The target was a SnoaL-like domain-containing protein from Pseudomonadota, and the binder was a small helical protein of 93 residues.

Target sequence: MSDITAAVPAAEPDHDRLLRANLERIFNERDAVVRAAALDQLYVAEPILFEPDNVVRGRAAIGAVAGALLDRFGPTFRFRPVGRAVGHHGMGSLRWEAGPEGGPIAVTGTDVAEIVDGRIGRLWVLLDPPVA

Starting binder sequence: DKLRKMLRSILEEVLEILERSKDPRAKEARKMWEELKEMFEKMENSTELNFFGYWVFRQLLKLRDVEMSDEDREKVMKMIRELQELLLERMRR

The two are predicted to dock like this:
């Protein structure tokens, strides 16, 4: 018998921990071997990353996107969370800022994750609208 | 590749504007924009280009503080508006 009342995980701390770990251990991690191990721990077997102009399928491809981004933007470029993640019903959301350490903010946005059995299934990268 | 073409044009034009400026801040800004140009020339995929577009937009906003001719200021403001419009268009897809 399906039980709707049992479907809601009480994983708000898990949302915050998981989404922060995604930033630090994958999108801020320059060592490809260390990053690959984190992908295996934090993502489902067949994850999907959604970006404004791109759909990236698979742990390895997501890792390559992260690595290429870090390589392009320099050795101190990093993502930092803004506040804590919020979420419910298997969805988590975490705001972030990114740019060179000690320098100005280059990009801001929000990661929205579908969480399945404690792992990221789908991840949407939402960039903040440019405001003059 | 409308974004790539626009960013190439912005990078070229901003460096020319900064060469013409007498403001001492233009020298420091030029170093940042030369680094941005070097990053741009190495870009290989759409993820990099999209994030870079937002970075360039923020750097254009900072150029508003640099003294320049009225003509060059109008060019900066036009670049800000056009890049903003293009980035917003890409968000709606």

No binding was measured for anything described here; the structures and the effects of every mutation are computer predictions.

## Variant 1: F57L

For variant F57L, the predicted target affinity was much lower than that of the template, which at this point was the starting design. The template stayed unchanged. F57 sat on the binder's helix 3, where its ring packed against P130, V131 and A132 in the target's C-terminal tail. L57 kept only the contact with P130. A likely reason is size: leucine is smaller than phenylalanine and has no aromatic ring, so it covered less of this nonpolar tail.

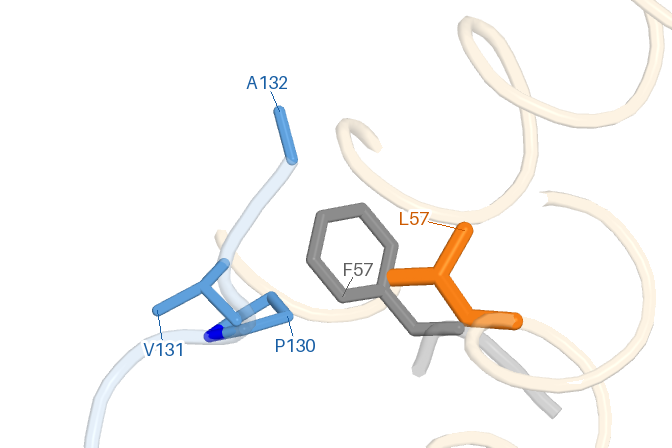
Close-up of F57L, with the old binder side chain in gray, the new one in orange, and target residues P130, V131 and A132 in blue. These views use one predicted model apiece and draw its polar contacts as dashes; the text counts only contacts that most of the models share.

## Variant 2: F52L

The F52L variant was set against the template, and its predicted binding was superior. The mutation was carried forward, so the template now had L52. This position also lay on helix 3 of the binder, facing F73 on a target helix. Both the original phenylalanine and the new leucine packed against F73, so the main contact survived the change. Elsewhere, binder K42 lost its side-chain packing on target R72. The listed contacts therefore do not explain the gain. They show only that a smaller, nonaromatic side chain was enough to hold the contact with F73.

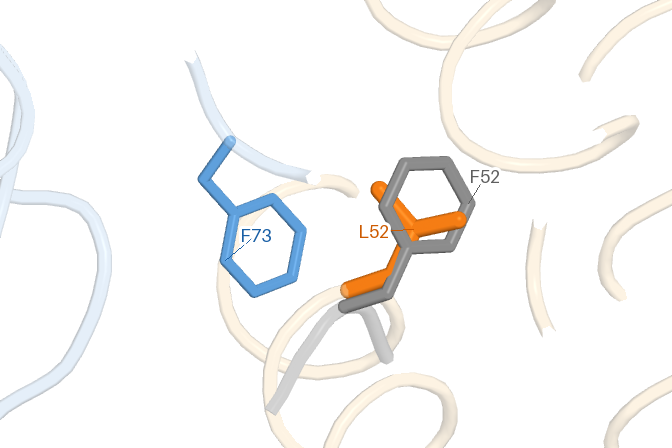
Close-up of F52L beside target residue F73.

## Variant 3: Y54Q

Binding by the Y54Q variant was predicted to surpass that of the template, and Q54 joined L52 in the new template. On helix 3, Y54 had packed against target V107 and L127, two strand residues. Q54 still touched V107 and gave up L127, but its side chain gained a hydrogen bond to the backbone of target D128. The surroundings changed as well: binder R58 now formed hydrogen bonds to the backbone of A106 and to T108, while binder M91 picked up the contact with L127. Glutamine is polar where tyrosine is largely aromatic, so the improvement may reflect this exchange of some nonpolar contact for hydrogen bonding. How much came from Q54 itself and how much from its neighbors cannot be separated.

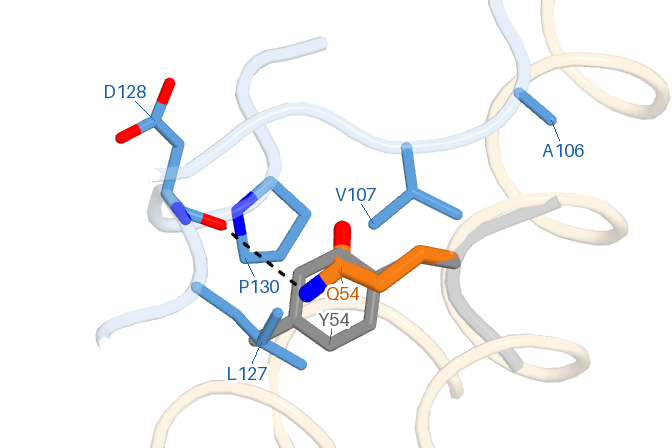
Close-up of Y54Q with target residues A106, V107, L127, D128 and P130.

## Variant 4: K42R

K42R seemed, by prediction, to leave affinity intact, and the template kept K42. This residue was on helix 2 of the binder, where its backbone made a hydrogen bond to target R72. That bond remained in the variant, and the arginine side chain added hydrogen bonds to the backbone of target D71 and R72. The extra bonds brought no visible predicted benefit. Lysine and arginine are both long and positively charged, and the charge next to R72 was unfavorable in either case, which may have offset them.

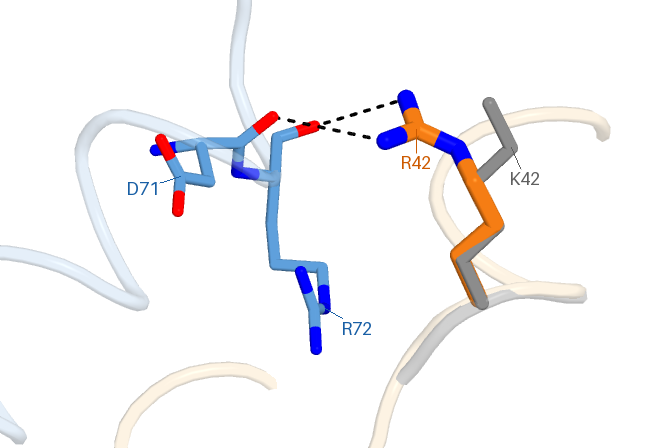
Close-up of K42R with target residues D71 and R72.

## Variant 5: R90K

For variant R90K, predicted target affinity was similar to that of the template, so R90 was retained. The residue lay on helix 4 of the binder and formed a salt bridge with D53, an acidic residue in a target loop. K90 formed the same salt bridge. The simplest inference is that this spot calls for a positive charge, and that either basic side chain can supply it.

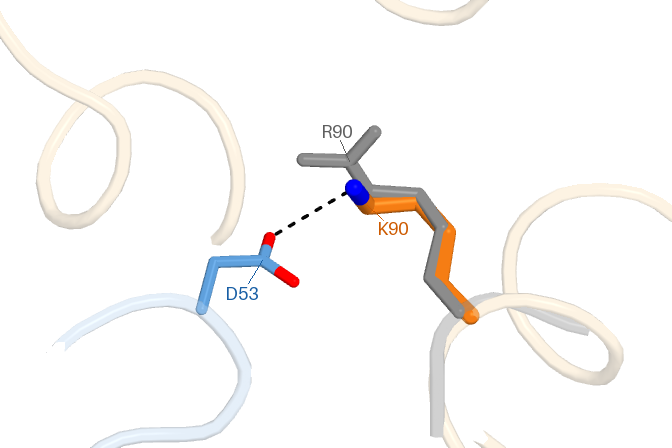
Close-up of R90K with target residue D53.

## Variant 6: M39I

The M39I variant was set against the template, and the two were predicted to bind about equally well. M39 was not replaced. It sat on helix 2 of the binder and packed against target F73, and I39 did the same. Away from the mutation, binder W55 gained a hydrogen bond between its backbone and that of target A106, without a clear effect on the prediction. Methionine and isoleucine are both nonpolar, which probably explains why either could sit against the phenylalanine ring.

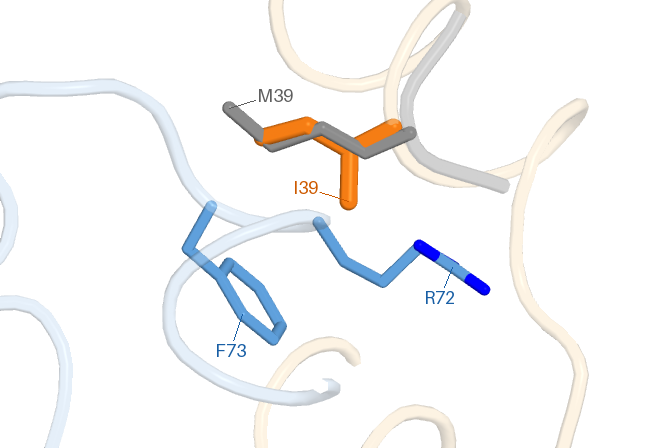
Close-up of M39I with target residues R72 and F73.

## Variant 7: K42E

Predicted binding by the K42E variant resembled that of the template, and K42 stayed in place. This mutation reversed the charge at a position already tested with arginine. The hydrogen bond from the binder's backbone to target R72 was present before and after. Since a backbone bond does not depend directly on the side chain's charge, its survival may help to explain why lysine, arginine and glutamate all looked equivalent here. No salt bridge between E42 and R72 appeared in the model, although their charges are opposite.

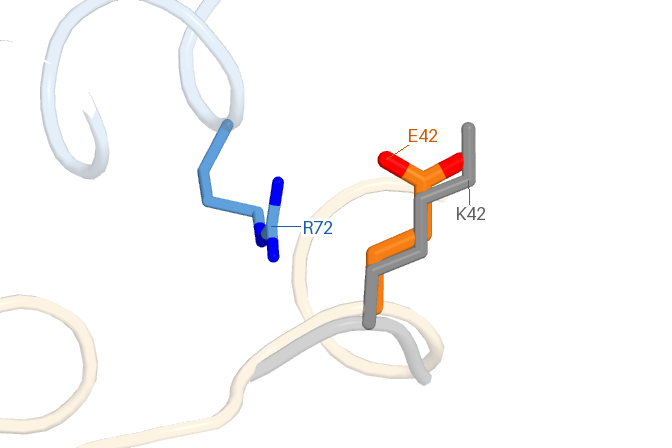
Close-up of K42E with target residue R72.

## Variant 8: E48K

E48K seemed to leave predicted affinity intact, and the template kept E48. On helix 3, E48 packed against target R72 and formed a salt bridge with it. K48 gave up that partner, forming a salt bridge with target E51 instead and packing on target L69. The neighborhood rearranged too: binder E44 lost its salt bridge with R72, and binder T47 exchanged its hydrogen bond and packing with E51 for packing on target N54. The target offers both a basic and an acidic residue near this position, so one charge pairing may have made up for the loss of another.

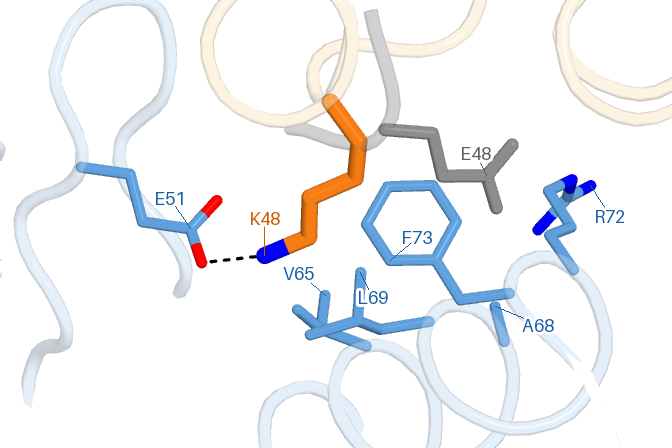
Close-up of E48K with target residues E51, V65, A68, L69, R72 and F73.

## Variant 9: S46R

For variant S46R, the predicted target affinity was again close to that of the template, and S46 was kept. This serine, at the start of the binder's helix 3, only grazed target D53 and N54. The longer, positively charged R46 packed against D53 and formed a salt bridge with it. That is sensible chemistry, yet it produced no clear predicted gain. One possible reason is that D53 was already paired with binder R90, so a second positive partner added little.

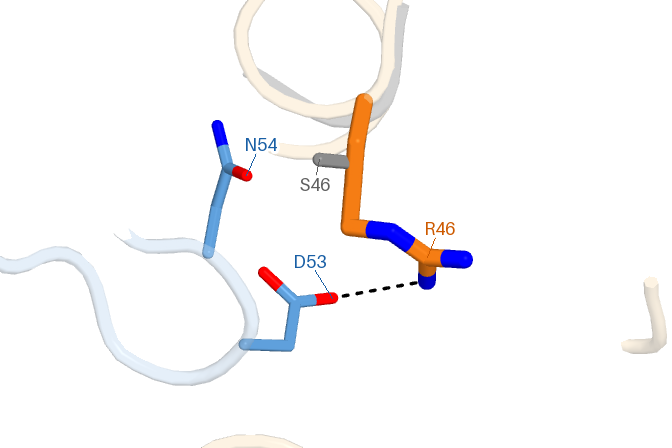
Close-up of S46R with target residues D53 and N54.

## Variant 10: E48D

The E48D variant was set against the template, and its predicted binding was indistinguishable. E48 remained. Aspartate kept the negative charge and the salt bridge with target R72, but it lost the packing on that residue, as expected of a shorter side chain. It also sat close to target E51, which carries the same charge. Farther away, binder M91 lost its contact with target D128. None of this shifted the prediction noticeably, perhaps because the salt bridge was preserved.

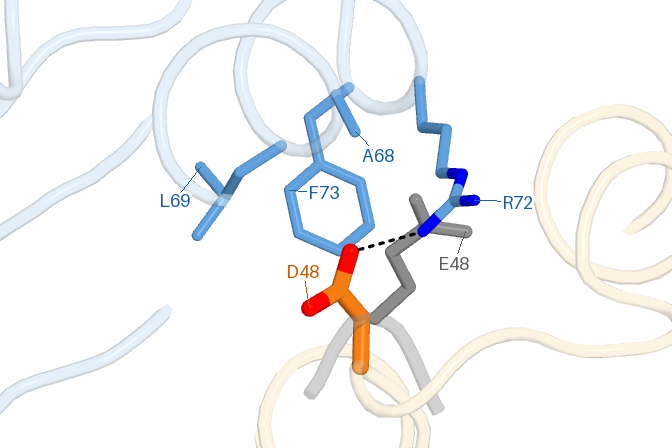
Close-up of E48D with target residues A68, L69, R72 and F73.

## Variant 11: R93L

Binding by the R93L variant was predicted to resemble that of the template, which kept R93. This is the binder's final residue, in a loop at the end of the chain, where the arginine made only slight contact with target P52. L93 packed against target D53 instead. A nonpolar side chain gains little from an acidic one, so the new contact was probably of small value.

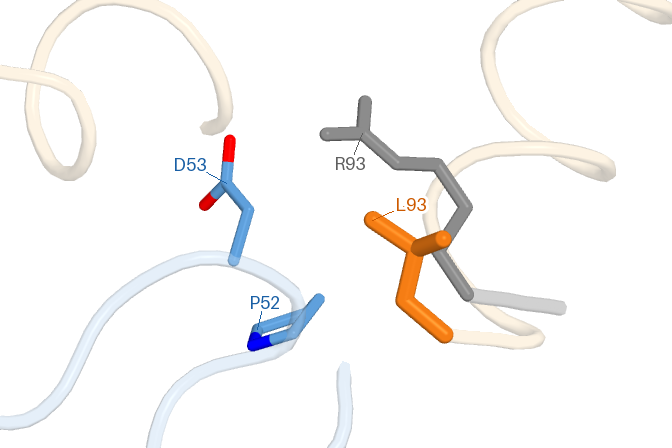
Close-up of R93L with target residues P52 and D53.

## Variant 12: M77K

M77K seemed to leave predicted affinity intact, and M77 was retained. The residue was on the binder's helix 4, but neither the methionine nor the lysine made any lasting contact with the target. With nothing at the interface to gain or lose directly, a neutral prediction is unsurprising.

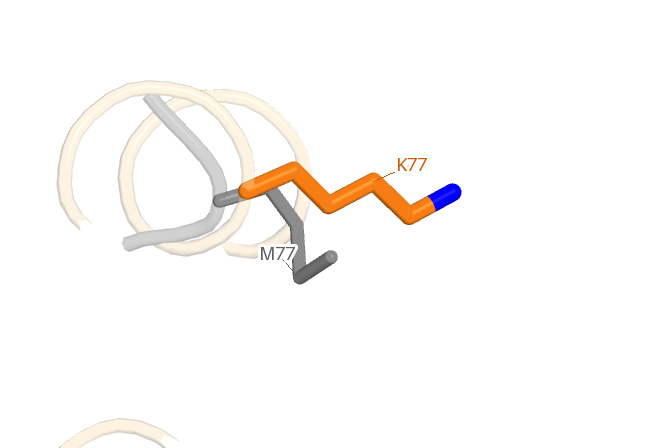
Close-up of M77K, where no target residue is close enough to be drawn.

## Variant 13: Q84Y

For variant Q84Y, predicted target affinity was lower than that of the template, and Q84 was kept. On helix 4, the glutamine side chain packed on target P130 and made a hydrogen bond to its backbone. Y84 kept the packing but lost the hydrogen bond. Nearby, binder F57 lost its contact with target V131, and binder L88 lost its contact with P129. The bulkier tyrosine may have disturbed these neighbors, so the drop could reflect the missing hydrogen bond, the weaker packing around it, or both.

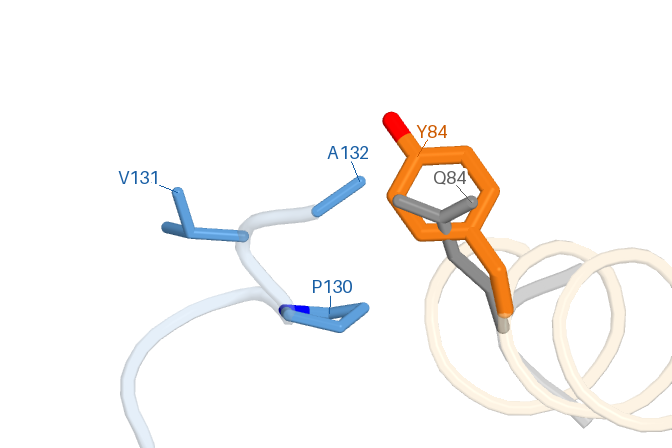
Close-up of Q84Y with target residues P130, V131 and A132.

## Variant 14: N45Q

The N45Q variant was set against the template, and the two were predicted to bind to a similar degree. N45 stayed. It lay in the loop before the binder's helix 3 and brushed against target A68; Q45 had no stable contact at all. Binder E44, next door, lost its salt bridge with target R72. The unchanged prediction suggests that neither contact was critical, possibly because E48 still engaged R72.

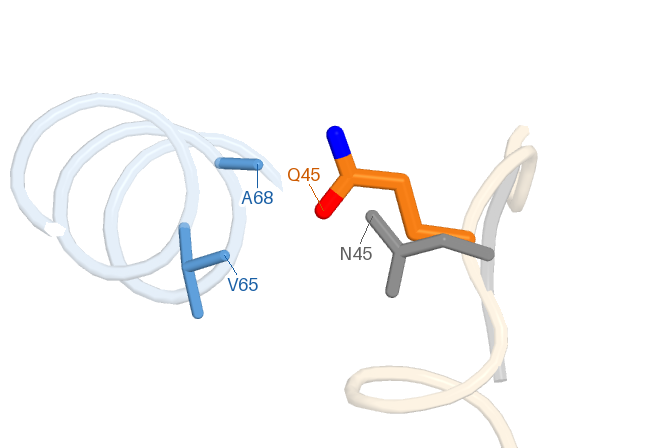
Close-up of N45Q with target residues V65 and A68.

## Variant 15: F57M

Predicted binding by the F57M variant trailed that of the template, so F57 remained. As with leucine at this position, methionine held on to target P130 but lost V131 and A132. Binder Q84, L88 and M91 also lost their packing on P130. Methionine is nonpolar and fairly long but not aromatic, so the inference is that the phenylalanine ring suits this proline-rich tail better than an aliphatic or thioether side chain.

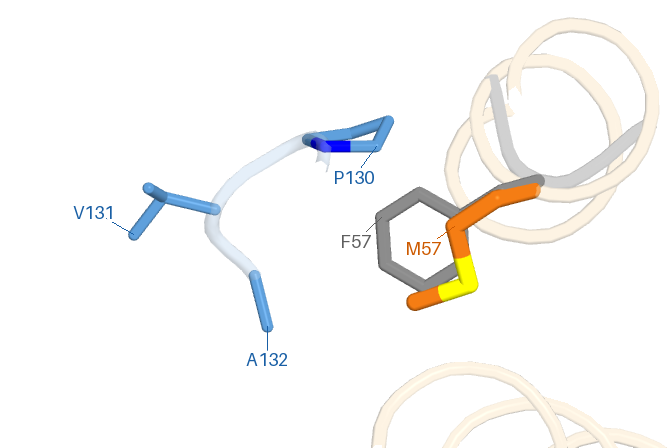
Close-up of F57M with target residues P130, V131 and A132.

## Variant 16: R58L

R58L seemed to diminish predicted affinity, and the template kept R58. On helix 3, the arginine packed on target I105 and A106 and made hydrogen bonds to the backbone of A106 and to T108. L58 retained only the packing on A106. Leucine cannot form side-chain hydrogen bonds, and their loss, together with the contact to I105, plausibly accounts for the decline.

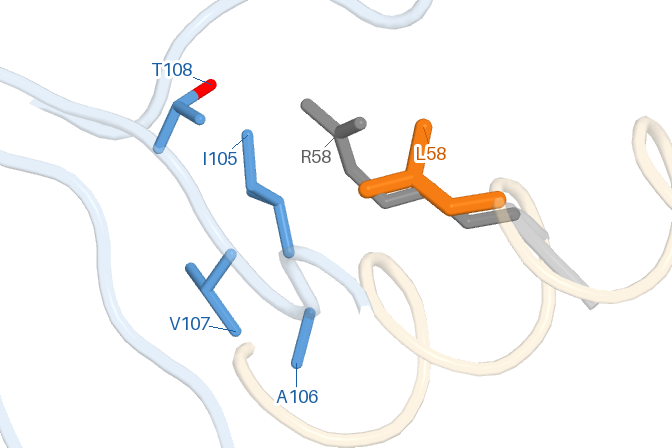
Close-up of R58L with target residues I105, A106, V107 and T108.

## The resulting design

The best design carried two mutations relative to the start, F52L and Y54Q. It was predicted to bind far better than the starting design, and its modelled interface was a confident one.

Final binder sequence: DKLRKMLRSILEEVLEILERSKDPRAKEARKMWEELKEMFEKMENSTELNFLGQWVFRQLLKLRDVEMSDEDREKVMKMIRELQELLLERMRR

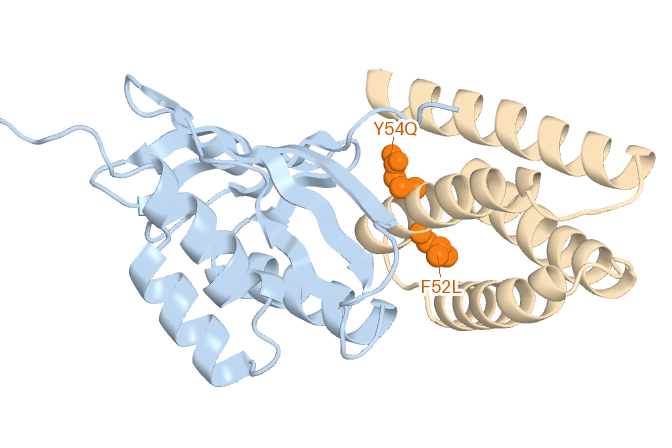
The whole final complex, with the target in pale blue, the binder in pale orange, and the side chains that differ from the start as orange spheres.

## What this target wants from a binder

The predictions favor a binder whose helix 3 carries most of the interface, supported by helix 4. The clearest requirement was at position 57, where phenylalanine covered target P130, V131 and A132. Both leucine and methionine lost part of that surface and were predicted to bind less well, so an aromatic side chain is worth keeping there.

Hydrogen bonding mattered around the edges of this nonpolar surface. At position 58, the predictions favor arginine, which reached A106 and T108, over leucine. At position 84, they favor glutamine, which combined packing on P130 with a hydrogen bond, over bulky tyrosine. At position 54, glutamine was preferred to tyrosine, though neighboring contacts improved at the same time. At position 52, leucine was preferred to phenylalanine against F73, for reasons the contacts do not reveal.

Charged positions were more forgiving. Either basic residue served at position 90 opposite D53, and position 48 tolerated both acidic residues and lysine. Position 42 accepted either charge, while position 39 accepted methionine or isoleucine against F73. An added salt bridge, as in S46R, is not a dependable route to tighter predicted binding.

Binder F51 and W55 also packed into the target's nonpolar surface, but neither was mutated, so their importance remains untested. Overall, the predictions advise against trimming the aromatic contact with the C-terminal tail or giving up the side-chain hydrogen bonds beside it.